The site on this phosphohistidine phosphatase from Salinivirgaceae poses a mixed chemical problem: arginines and lysines lie beside polar loops and exposed proline and phenylalanine rings, so a binder meets charge, hydrogen-bonding groups and nonpolar surface at close quarters. The binder here is a nanobody, numbered sequentially rather than by an antibody scheme. All structures and outcomes come from computational prediction, and none is measured in an assay.

Target: MKRLVLVRHGKADQSGLVDNDFERTLIKKGQKDARFIAGVLKDQGLKPDLLITSDAFRAFETAKIFADILGYNPDKILKEHFLYDGYTTGQLIDFIAQQAGTSETIFVFGHNPFISQSGIRLSKNFHQSFPTSGCLGLKFDHENWNVDPGTGEIDFFEFPKKYM

Starting nanobody: EVQLVESGGGLVQPGGSLRLSCAASGFTISDFAMAWFRQAPGKEREFVAESFDPDDTDYGASVVGRFTMSRDDSKNTVYLQMNSLRAEDTAVYYCAALDKYDPLAEEWYWGQGTLVTVSS

In silico complex, binder last:
Amino acid sequence: MKRLVLVRHGKADQSGLVDNDFERTLIKKGQKDARFIAGVLKDQGLKPDLLITSDAFRAFETAKIFADILGYNPDKILKEHFLYDGYTTGQLIDFIAQQAGTSETIFVFGHNPFISQSGIRLSKNFHQSFPTSGCLGLKFDHENWNVDPGTGEIDFFEFPKKYM
Amino acid sequence: EVQLVESGGGLVQPGGSLRLSCAASGFTISDFAMAWFRQAPGKEREFVAESFDPDDTDYGASVVGRFTMSRDDSKNTVYLQMNSLRAEDTAVYYCAALDKYDPLAEEWYWGQGTLVTVSS
Repeated sequence: MKRLVLVRHGKADQSGLVDNDFERTLIKKGQKDARFIAGVLKDQGLKPDLLITSDAFRAFETAKIFADILGYNPDKILKEHFLYDGYTTGQLIDFIAQQAGTSETIFVFGHNPFISQSGIRLSKNFHQSFPTSGCLGLKFDHENWNVDPGTGEIDFFEFPKKYM
Repeated sequence: EVQLVESGGGLVQPGGSLRLSCAASGFTISDFAMAWFRQAPGKEREFVAESFDPDDTDYGASVVGRFTMSRDDSKNTVYLQMNSLRAEDTAVYYCAALDKYDPLAEEWYWGQGTLVTVSS
């Protein structure tokens, strides 16, 4: 059983220009929402084996908040620039399979539209766009991380406004 | 019945600007993620911008810094301000909507599209 958790970064400053987009950071609400959602996942018993994140500041900040709450060593977080630049779902799965080792629960922190597209393409029936701090958990009945698109069972979809 | 009607497309020179509008009916846009996509001939539909909430907008890398999406929930309308237009921005632009929180939502609702042509 492989579990993939796709996470869109927390709410960030909207004032960035093209040259500053990479360096946009979380606002206070984004930090609070990320902590809250990570806490929801902690209460469900989730323990990440691997955290992979876009190296954009807002995604890495979100991953560090999740690492703190879920008890993961932040020095072990993998930062990958392609998660910021753009990718196909196939490229994402190939990368995960290459890096996973013995991991069974993997978190990927990224951006729209790519994180939403991956959720849609990997799941049996997920069709939502991710809000900030949105988290989709997918389960795959596979022996390795070369999972088949469209076969992921939705375990959960958590987001801040669900609790408001 | 859900409907999205785009307008404002046309012919413009490189470096120019256009403003697209999308009027929604049959639903309240505040309950939906609203987005712009575009499709150039022979290419897959490409993400342009998404407004999940009025203060939560993301842009495709090819347009960030040049395009600005906005929404006016009181008029049930979204907009796309396109500046510094380039030849590669030539496409049919589609407005799209998706119920934000319905896990049983099946598909995006799509408009009919409006053609933007950028040529010298």

Replacements are always in the nanobody. Each mutant is built on and compared with the reference, the best design so far.

F52M+D53K+D56K alters three CDR2 residues: F52 rests against target F130 and P131, D53 grazes target K161, and D56 forms a salt bridge with target R8. The mutant ranks worse and has no reliable pose. Two new lysines near basic residues could be repelled, though the lost aromatic ring may also matter.

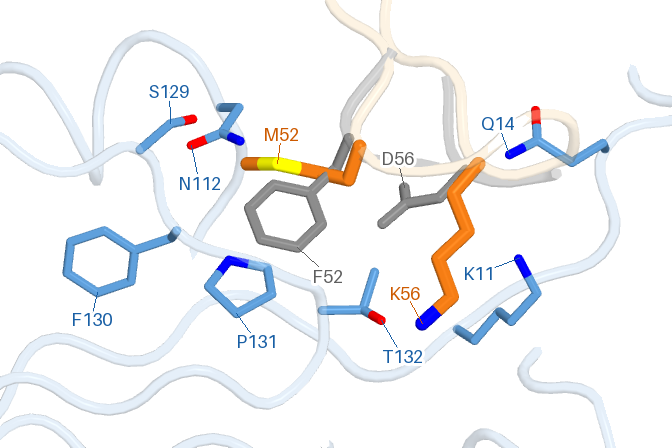
F52M and D56K are overlaid on the reference pose near target K11, F130 and P131, with old side chains gray, new ones orange and target residues blue. In every panel, a dashed line is a polar contact in that particular model; the text follows the consensus of the predictions, so the two can differ.

In E50N+K100T+E106Y, the original E50 in CDR2 hydrogen-bonds to target N112 and S129, while in CDR3, K100 sits near the like-charged target K161 and E106 makes a backbone hydrogen bond to target H127. The combination is predicted to impair binding. No dependable complex emerges, and any relief of lysine repulsion seems outweighed.

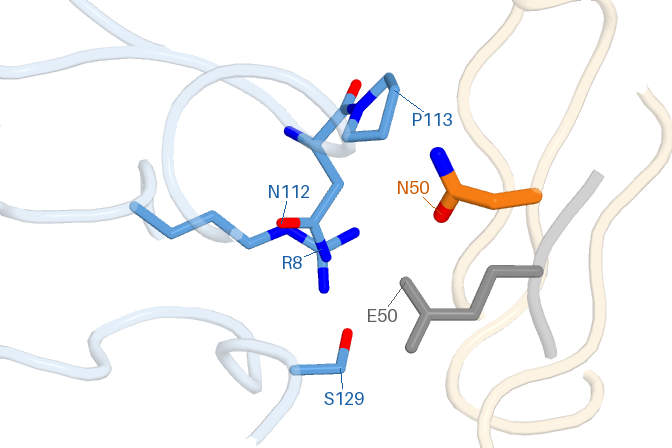
E50N is shown with target R8, N112, P113 and S129.

L98Y replaces a CDR3 leucine lying against target Q128 and S129. The ranking is essentially unchanged. Tyrosine keeps both contacts and adds hydrogen bonds to S129, but nanobody D58 loses its salt bridge to target R24, so gains and losses may cancel.

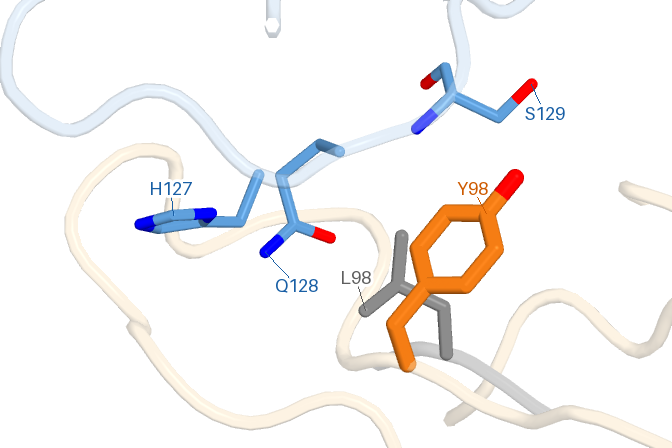
L98Y is shown with target H127, Q128 and S129.

D58K reverses a CDR2 charge that pairs with target R8 and R24. This mutant ranks worse, with no trustworthy pose. A lysine facing two arginines probably turns attraction into repulsion.

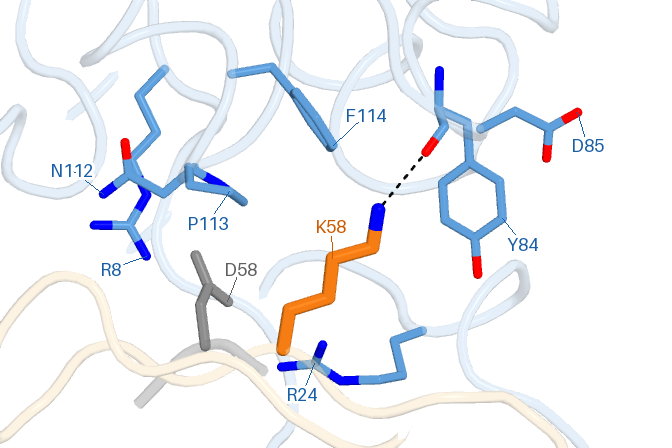
D58K is shown with target R8, R24, N112 and P113.

T57D changes a CDR2 threonine that makes a backbone hydrogen bond to target Q14. Predicted binding stays about level. The aspartate simply leans against Q14, and nanobody D55 loses its salt bridge to target K11, suggesting that neither polar link is decisive here.

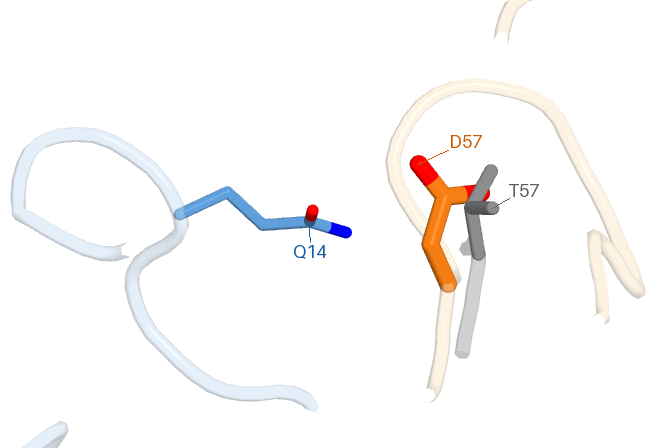
T57D is shown with target Q14.

A105V enlarges a CDR3 residue that only brushes target H127 and Q128. It ranks about the same. Valine grazes H127 alone, apparently finding little to fill, and the D58 bridge to target R24 again disappears without evident cost.

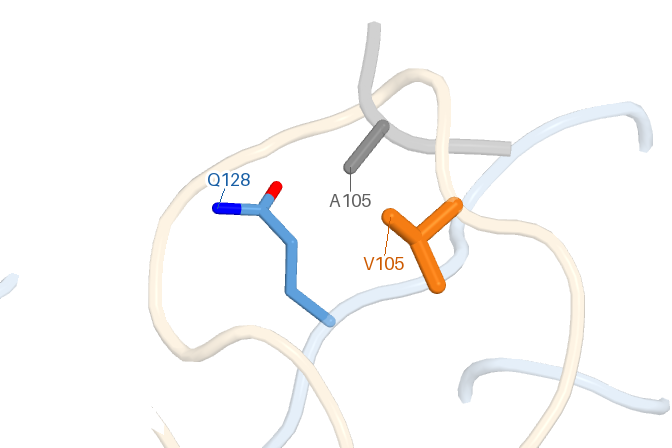
A105V is shown with target Q128.

D56Q puts a neutral amide in place of the carboxylate paired with target R8. The replacement is predicted to impair binding, and the nanobody cannot be placed reliably. Glutamine can still hydrogen-bond, so the charge, or aspartate's shorter reach, probably matters.

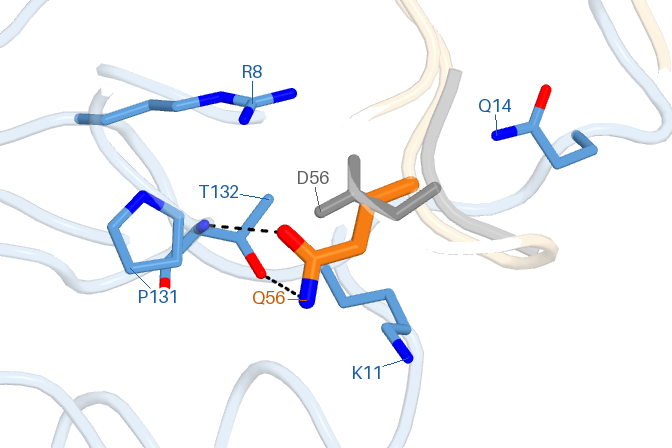
D56Q is shown with target R8, K11 and Q14.

E50I+F52L+Y101K replaces the glutamate bonded to target N112 and S129, the ring against target F130 and P131, and a CDR3 tyrosine resting on target F159 and K161. The result ranks worse and yields no credible pose. Lost hydrogen bonds, reduced packing and a lysine near K161 are all possible causes.

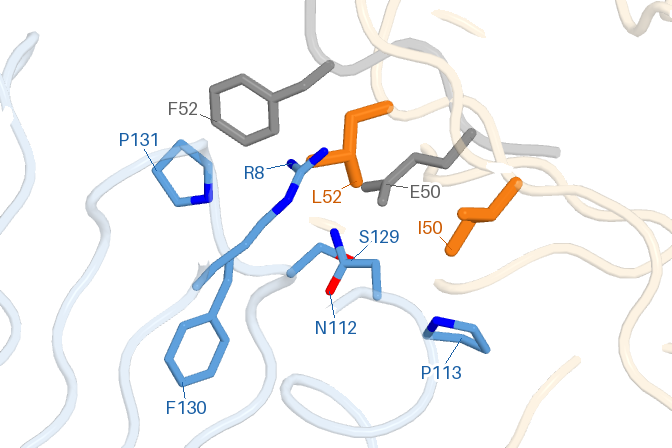
F52L and E50I are shown with target N112, S129, F130 and P131.

D56Y+K100A+A105D changes the partner of target R8, the lysine near target K161 and the alanine skimming target H127 and Q128. Binding is predicted to be impaired, and the pose is uncertain. Losing D56 could suffice, given D56Q, but the replacements cannot be separated.

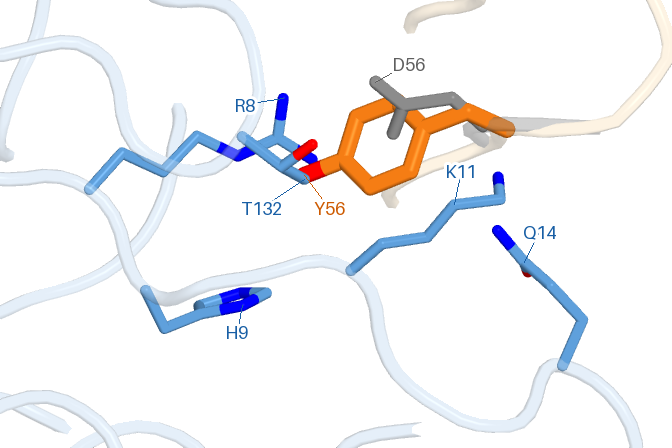
D56Y is overlaid on the reference pose near target R8, H9 and K11.

Y101L substitutes an aliphatic side chain for the ring against target F159 and K161. The mutant ranks level with the reference. Leucine gives up both contacts and only skims target Q128, so the ring appears dispensable in this version of CDR3.

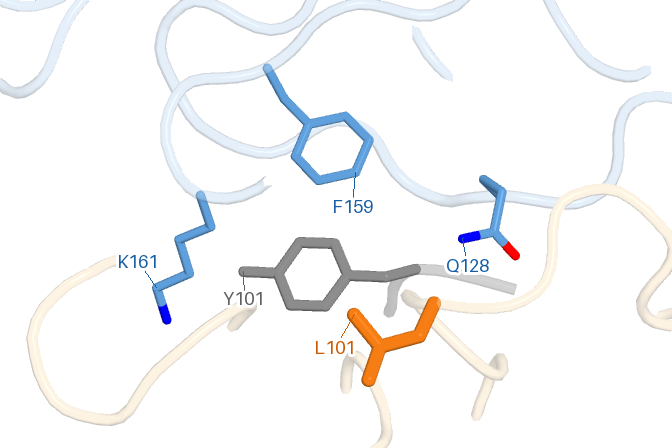
Y101L is shown with target Q128, F159 and K161.

D99G removes a CDR3 side chain that makes only glancing contact with target Q128. It ranks far better and becomes the reference. G99 forms a backbone-to-backbone hydrogen bond with target S129, nanobody Y101 gains a backbone hydrogen bond to Q128, and nanobody Y59 meets target L17. Glycine's small size and flexibility plausibly let CDR3 settle against the target's main chain.

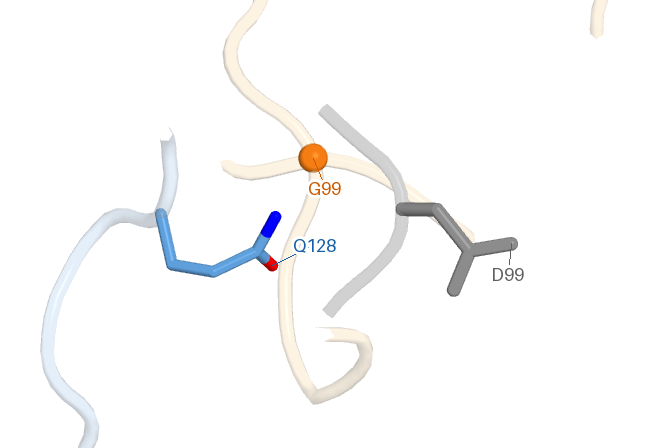
D99G is shown with target Q128.

Y101F deletes the hydroxyl from a tyrosine that now lies against target P131, F159 and K161, besides its backbone bond to Q128. The change is predicted to impair binding severely. Phenylalanine keeps all these contacts except K161, and nanobody Y59 leaves target L17. These losses hardly explain the size of the effect; since leucine is tolerated before D99G, the tyrosine may matter only in the resettled loop.

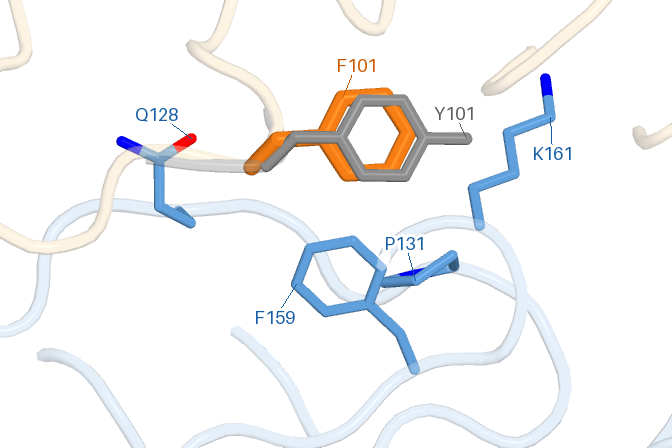
Y101F is shown with target Q128, P131, F159 and K161.

In T57D+D58V+D102Q, T57 originally grazes target Q14, D58 bridges target R8 and R24, and D102 in CDR3 makes a backbone hydrogen bond to target Q128. The mutant ranks far better and is the new reference. D57 has no persistent contact, V58 nestles against target N112, and Q102 merely brushes Q128. Nearby, nanobody P103 meets Q128 and E106 regains its backbone bond to target H127, while Y101 loses its bond to Q128. No single replacement can be credited, but position 58 evidently can do without a negative charge, even though lysine there ranks worse.

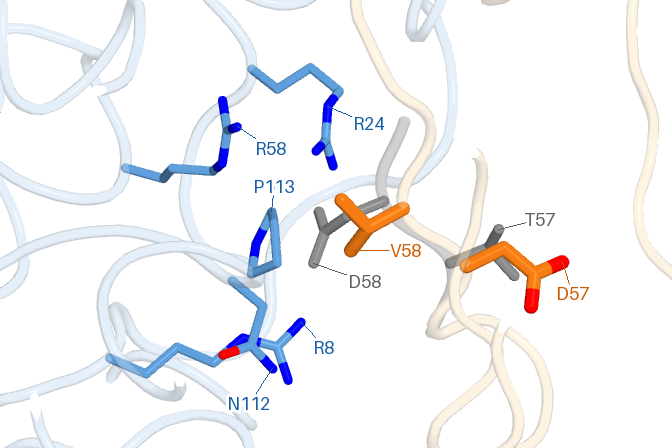
D58V and T57D are shown with target R8, R24, N112 and P113.

E50S shortens the side chain that, in this reference, hydrogen-bonds to target S129. The mutant ranks far worse and lacks a reliable pose. Serine probably cannot reach as far or accept hydrogen bonds as strongly, consistent with the earlier mutants containing E50N and E50I.

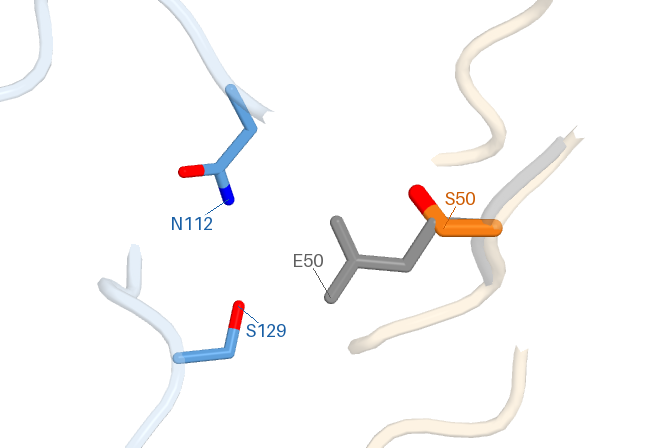
E50S is overlaid on the reference pose near target N112 and S129.

W108I replaces a CDR3 tryptophan in marginal contact with target I120. It is predicted to improve binding and is carried forward. Isoleucine fits against target I120 and H127, G99 adds a main-chain hydrogen bond with H127, Y101 recovers its bond to target Q128, and Q102 reaches target F159, although a few other CDR3 contacts lapse. The compact, branched side chain likely suits this patch better than a broad indole.

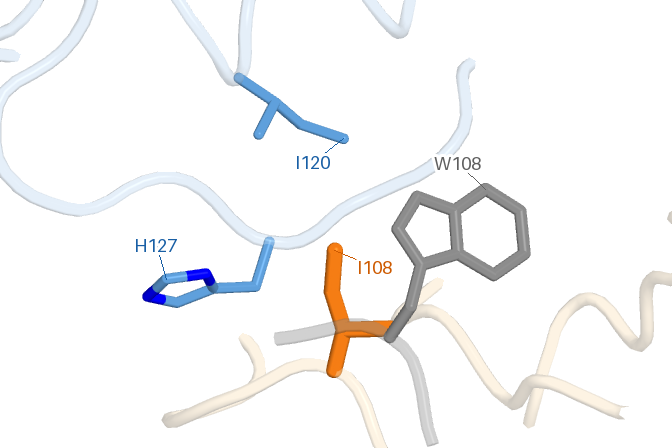
W108I is shown with target I120 and H127.

The best design carries T57D+D58V+D99G+D102Q+W108I, ranks far better than the start and has a confidently predicted interface.

Final nanobody: EVQLVESGGGLVQPGGSLRLSCAASGFTISDFAMAWFRQAPGKEREFVAESFDPDDDVYGASVVGRFTMSRDDSKNTVYLQMNSLRAEDTAVYYCAALGKYQPLAEEIYWGQGTLVTVSS

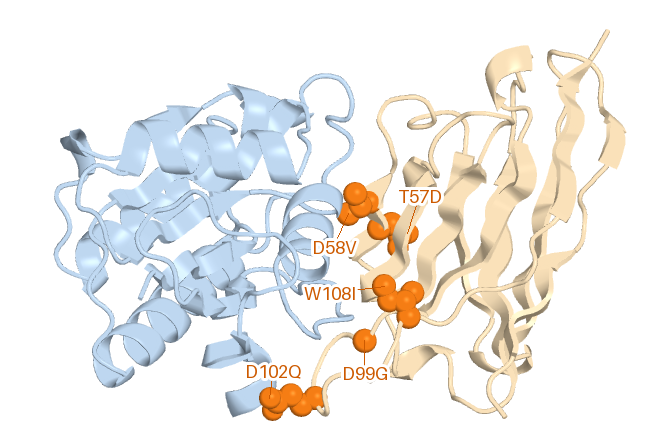
The final complex is shown with the target pale blue, the nanobody pale orange and side chains that differ from the start as orange spheres.

The predictions favor a binder that keeps two acidic anchors: D56 against target R8, and a full-length E50 reaching target N112 and S129. They favor glycine at 99, with the CDR3 backbone hydrogen-bonding along target H127 to S129, and, in that setting, tyrosine at 101 over target P131, F159 and K161. A compact hydrophobic residue at 108 suits target I120 and H127. Nanobody F47 on target P113, F52 on target F130 and P131, and V58 on target N112 supply further packing, though none is tested alone. Positions 57, 98 and 105 tolerate the single replacements tried. The changes to avoid are lysine facing the target's arginines, neutralizing D56, shortening E50, and removing the Y101 hydroxyl once G99 is present.